The target is a cytochrome c domain-containing protein from Pseudomonadota.

Target sequence: MKTHPWLTPLVFCCALPVQADGLSATRQQELTRFVRQECGFCHGLKLTGGLGSSLSAEAMKDKPAETLTAAILHGIPGTAMPGWAPHLNEADVAWIVQQLQKGFPE

Starting minibinder sequence: MQVTIGAFRLDLRRDGPTRTVRVRRIADDAVVLEVERDEEEQPHAIDPNLSPAERAAAIRAAFEGYHILNQ

The two are predicted to dock like this:
């Protein structure tokens, strides 16, 4: 009759949760304020149009996300829409586009 | 406060929560764009006769002025 108590140390690898969305909650809050302050100057306080066009979900829903991302990162030549790449990276802009198409948060 | 940006002279004003940006074309001293912004409203006026290039330049200048006001 044999019994070996296996004292295997459970190495509980504390697997950090993978942040599948790529942006922290803090960064999302920063980007929300940034868009309201910066894009709102041209696109209106509610992003419903002003000197620039409307960014409402209705206006944005049928535009390819890749096209919107390129416009924000690189600007639109011949217009007042600037490129934002020095301040915003591709992940930032992808998140902004997603929010614009869903309805930008308060 | 006044600043010069490109071909424009800007009158920038902060009055409590209100920010005002007025864009004057240096060549003829004409006001071509004005934006006033507070927490609730952002009325604007822009000369409808600006060429597309002048419109873009005036708007870019106004945006730069707005950043200066917010520093």
């Amino acid at each position: 009759m044999k019994t070996h108590p296996w004292l295997t140390p459970l190495v509980f690898c504390c697997a950090l949760p993978v942040q599948a969305d790529g942006l922290s909650a803090t960064r999302q809050q920063e980007l929300t304020r940034f868009v309201r302050q910066e894009c709102g100057f041209c696109h209106g306080l509610k992003l419903t149009g002003g000197l620039g066009s409307s960014l409402s979900a209705e206006a944005m829903k049928d535009k390819p996300a890749e096209t919107l991302t390129a416009a924000i990162l690189h600007g639109i030549p011949g217009t007042a829409m600037p490129g934002w790449a020095p301040h915003l990276n591709e992940a930032d802009v992808a998140w902004i586009v997603q929010q614009l198409q869903k309805g930008f948060p308060e | 406060m006044q600043v010069t940006i490109g071909a424009f002279r800007l009158d920038l004003r902060r009055d409590g929560p209100t920010r005002t940006v007025r864009v004057r074309r240096i060549a003829d001293d004409a006001v071509v764009l004005e934006v006033e912004r507070d927490e609730e409203e952002q009325p604007h006026a822009i000369d409808p006769n600006l060429s597309p290039a002048e419109r873009a330049a005036a708007i870019r200048a106004a945006f730069e002025g707005y950043h200066i006001l917010n520093q």

All structures and binding outcomes here are computed predictions, not measurements.

Q: What does L69->A, in the binder's helix, do to the starting design?

A: The candidate ranks lower. Neither side chain has a lasting contact with the target. Binder H67 stops resting against target E38, but the contacts offer no clear explanation.

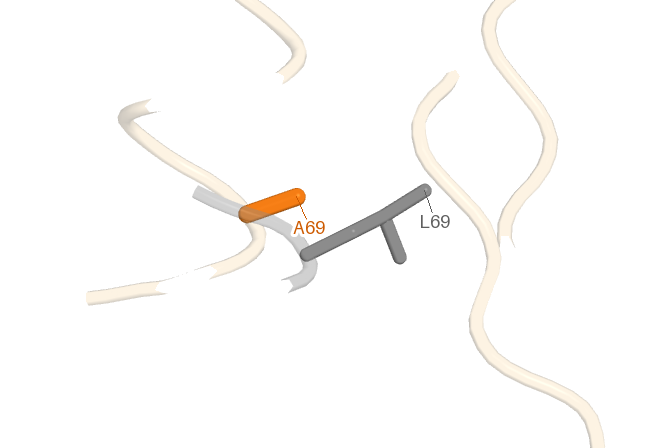
L69->A, with no target residue near enough to draw; close-ups show the old side chain in gray, the new in orange and target residues in blue. The close-ups each come from a single predicted structure, whose polar contacts are dashed; only those that persist from model to model count as bonds in the text.

Q: How does E39->Y, in a binder loop, compare with the parent?

A: It ranks about level, and the parent stays. Glutamate and tyrosine both only graze target L45, so the ring finds no new surface to cover.

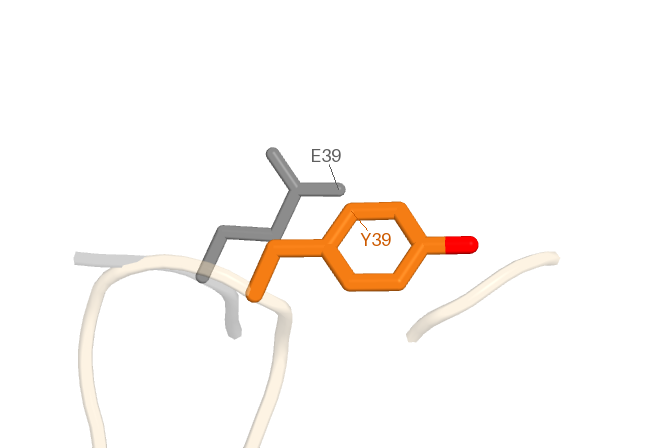
E39->Y, with no target residue within drawing range.

Q: What follows from E41->I in the same binder loop?

A: The modelled interface deteriorates sharply. Both residues merely brush target L45, so the contacts do not explain the drop. A branched, hydrophobic side chain may suit the loop's shape poorly.

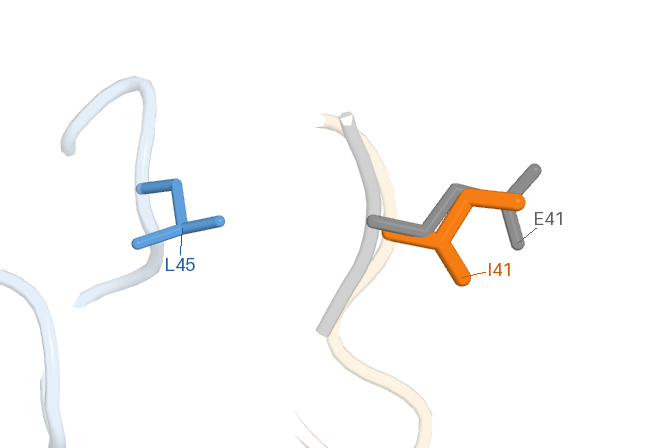
E41->I beside target L45.

Q: How does Y66->N fare in the binder's helix?

A: It scores below the parent. Asparagine still touches target F41, as tyrosine does, but a small amide probably covers that ring less well than another aromatic can.

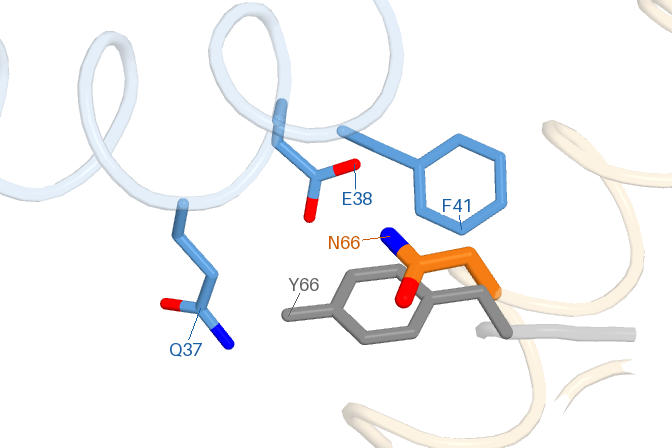
Y66->N with target Q37, E38 and F41.

Q: And Y66->L at the same position?

A: This candidate ranks far lower. Leucine keeps the contact with target F41, but binder R37 loses its hydrogen bond to the backbone of target R36 and its contact with target L45. Hydrophobicity alone seems unable to replace tyrosine's flat ring.

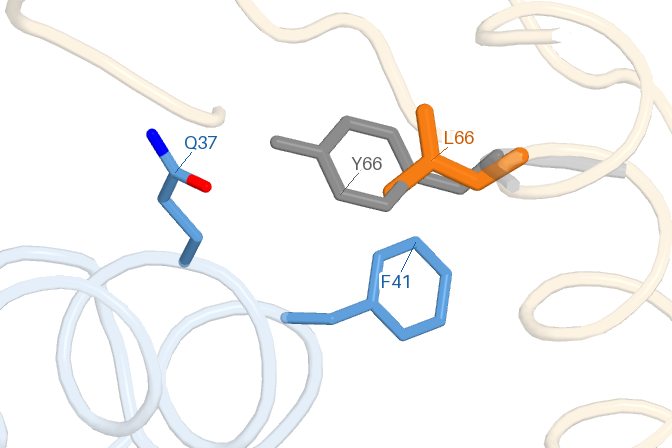
Y66->L with target Q37 and F41.

Q: What is the effect of L33->K, on the binder's fourth strand?

A: It comes out far behind in the prediction. Leucine lies against target L51, whereas the lysine variant cannot be placed reliably, leaving its contacts unknown. A charge is plausibly unwelcome beside that nonpolar side chain.

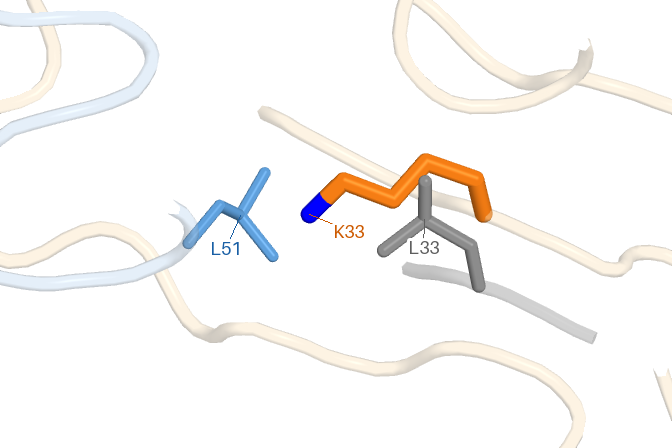
L33->K near target L51.

Q: Where does R60->W, in the binder's helix, rank?

A: Far below the parent. Arginine donates a hydrogen bond to the backbone of target T79 and leans on target A80. Tryptophan keeps only the A80 contact, suggesting that bulk cannot make up for the bond.

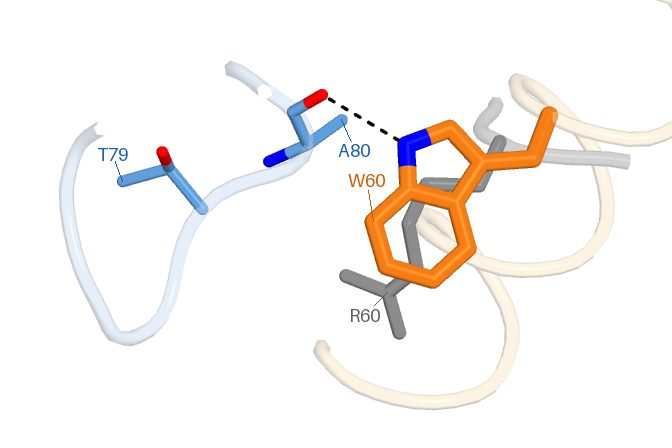
R60->W with target T79 and A80.

Q: What does E41->S do in the binder's loop?

A: The candidate scores above the parent and replaces it. Serine, like glutamate, only skims target L45, and binder H67 no longer rests against target E38, so the contacts do not explain the gain. Since isoleucine also removes the charge, serine's small size and polarity are likelier reasons.

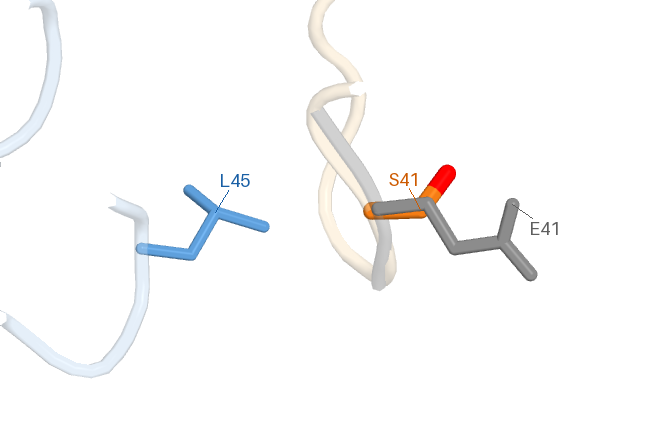
E41->S beside target L45.

Q: With S41 in the parent, how does the binder loop edit D38->Y fare?

A: It ranks lower. Aspartate's faint contact with target L45 disappears, as do the hydrogen bonds from binder R37 and Q42 to the backbones of target R36 and G40, respectively. Aspartate may help hold the loop in position for those bonds.

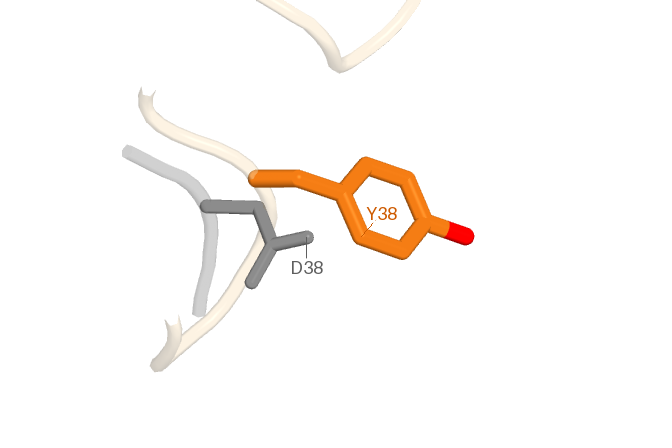
D38->Y, with no target residue close enough to show.

Q: What happens with F63->Y in the binder's helix?

A: The modelled interface deteriorates greatly. Tyrosine keeps phenylalanine's contacts with target E38, F41 and W84, and even adds a hydrogen bond to E38. Its hydroxyl may crowd this largely aromatic site or be costly to bury, so an extra bond is no guarantee of a gain.

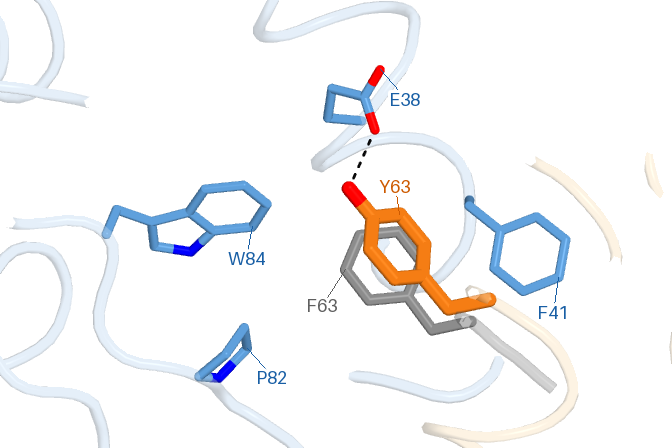
F63->Y among target E38, F41, P82 and W84.

Q: How does H44->N, on the binder's fifth strand, compare?

A: It comes out about even and is not kept. Histidine meets target G50 and L51, while asparagine meets only L51. The G50 contact appears dispensable.

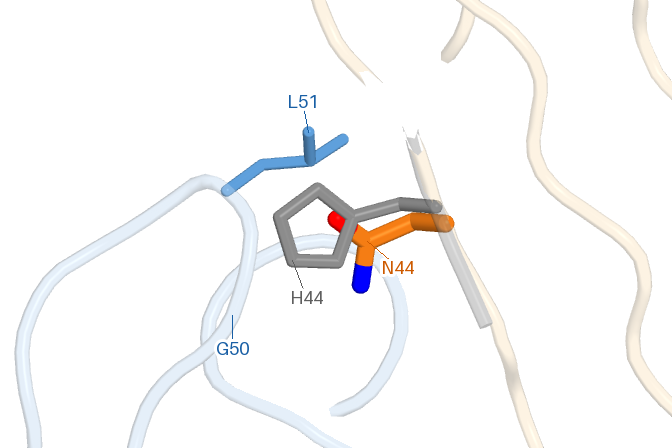
H44->N with target G50 and L51.

Q: What comes of E40->L in the binder's loop?

A: The ranking hardly moves, and the parent stands. Either residue makes only glancing contact with target L45, probably too little for a nonpolar side chain to matter.

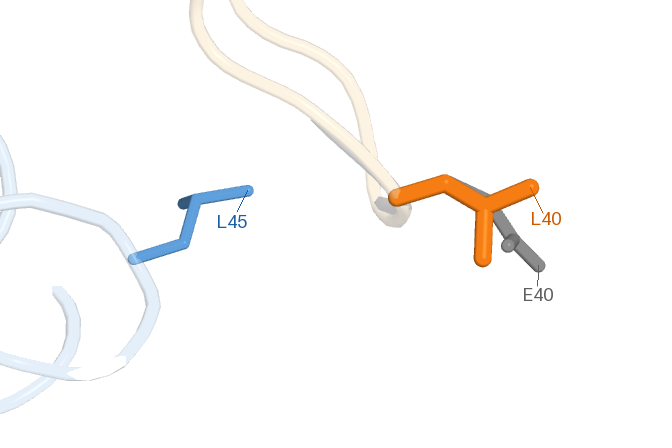
E40->L beside target L45.

Q: How does Y66->E fare in the binder's helix?

A: It scores far below the parent, whose tyrosine now hydrogen-bonds to the backbone of target Q37 besides touching F41. Glutamate keeps the F41 contact but loses the bond, and a new bond from binder R60 to the backbone of target M81 does not compensate. All the replacements lack tyrosine's ring and hydroxyl, which probably serve this site together.

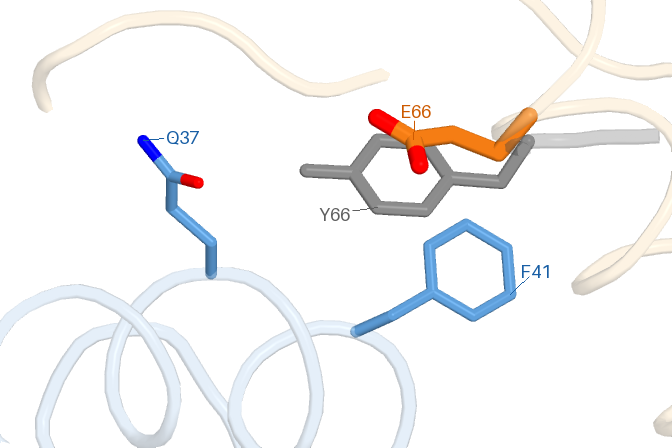
Y66->E with target Q37 and F41.

Q: What does L33->I do on the binder's fourth strand?

A: It comes out ahead in the prediction and becomes the parent. Both isomers lie against target L51, so the contacts alone do not separate them. Isoleucine stays nonpolar, unlike lysine, and its beta-branching may favor the strand or fit L51 more snugly.

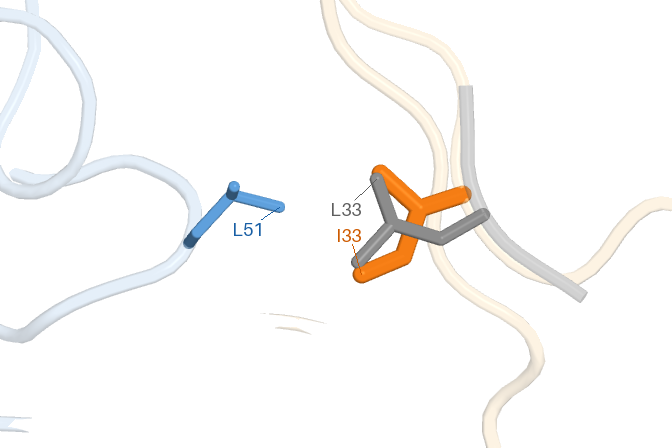
L33->I against target L51.

Q: In the parent carrying S41 and I33, what does the helix edit R60->Q do?

A: It scores much the same and is not carried forward. Glutamine preserves both the hydrogen bond to target T79's backbone and the contact with A80. Taken with tryptophan, this suggests that the bond matters more than the positive charge.

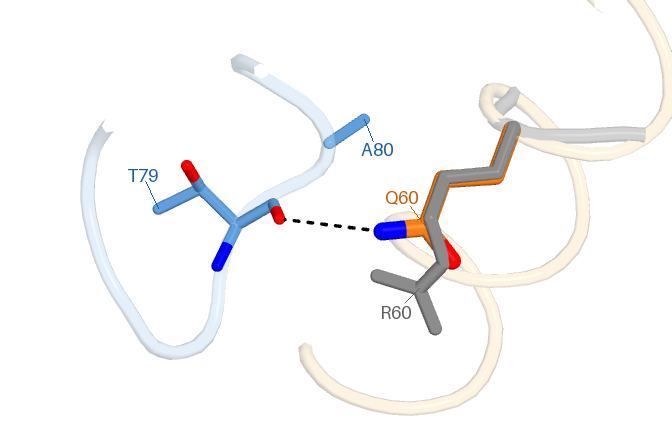
R60->Q with target T79 and A80.

Q: Where does F63->V, in the binder's helix, rank?

A: Below the parent. Valine still touches target F41 but loses E38 and W84. It is nonpolar, yet apparently too short to fill the space phenylalanine occupies.

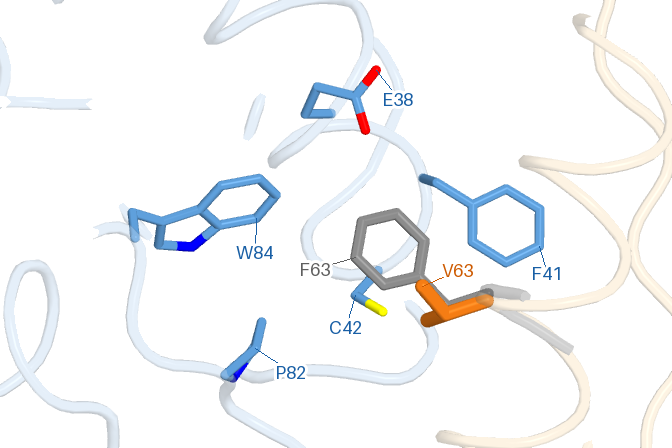
F63->V among target E38, F41, C42, P82 and W84.

Q: And F63->R at that position?

A: The candidate falls far behind in the prediction. Arginine keeps target F41 and reaches P82 but loses E38 and W84, while binder Y66 loses its bond to target Q37's backbone. With tyrosine and valine, this points to a site that prefers a large, wholly nonpolar side chain.

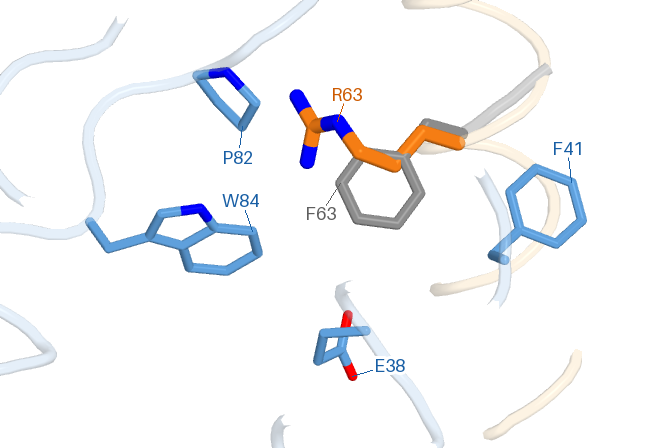
F63->R among target E38, F41, P82 and W84.

Q: What results from V35->W on the binder's fourth strand?

A: It ranks about level, so the parent remains. Valine touches target F41 and L51; tryptophan keeps F41 and hydrogen-bonds to its backbone but gives up L51. Binder R37 gains a bond to target G40's backbone and a contact with L45, and binder Q42 reaches target G44. Meanwhile binder V21 loses target F41, and binder I33 loses target L51. The gains and losses seem to cancel.

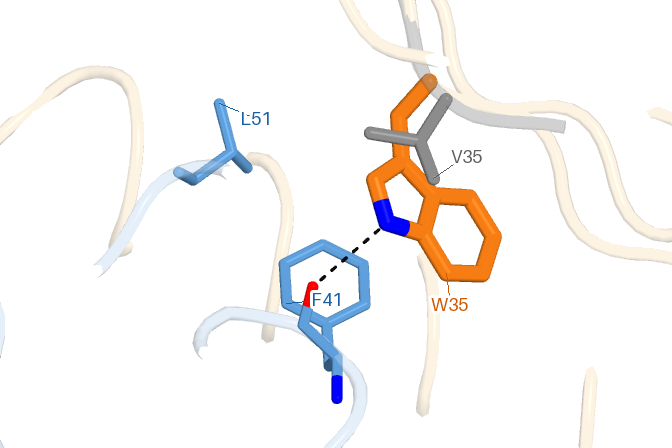
V35->W with target F41 and L51.

The best design carries E41->S and L33->I. It ranks far above the starting design, and its interface is predicted with confidence.

Final sequence: MQVTIGAFRLDLRRDGPTRTVRVRRIADDAVVIEVERDEESQPHAIDPNLSPAERAAAIRAAFEGYHILNQ

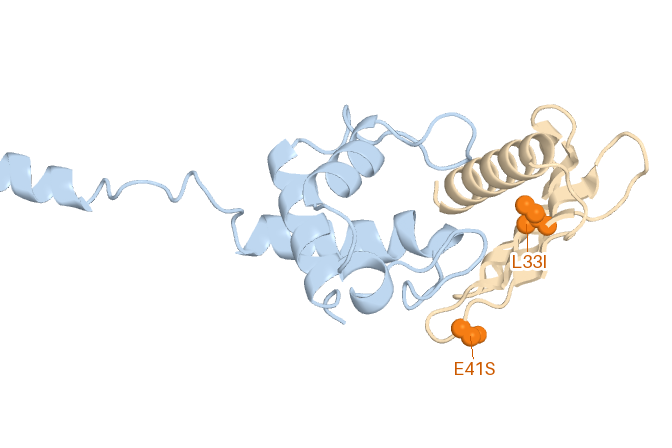
The final complex, with the target in pale blue, the binder in pale orange and side chains that differ from the start as orange spheres.

The predictions favor nonpolar cover for target F41 and L51. Binder V21, V35, A62, F63 and Y66 surround the first, and binder I33, V35, H44, I46 and I59 meet the second. Among the residues tried, the binder does best with phenylalanine at 63, reaching target W84, tyrosine at 66, and isoleucine at 33.

Hydrogen bonds, mostly to the target's backbone, complete the modelled interface. Binder R37 bonds to target R36, Q42 to G40 and F41, R55 to L51, R60 to T79, and Y66 to Q37, while binder H67 bonds to the side chain of target E38. Binder position 60 appears to need a flexible donor, either arginine or glutamine. In the binder's loop, the predictions favor aspartate at 38 and serine at 41, while 39 and 40 tolerate the changes tried.

They disfavor lysine at binder position 33, a smaller or more polar residue at 63, tryptophan at 60, tyrosine at 38, isoleucine at 41, and giving up Y66 or shortening L69.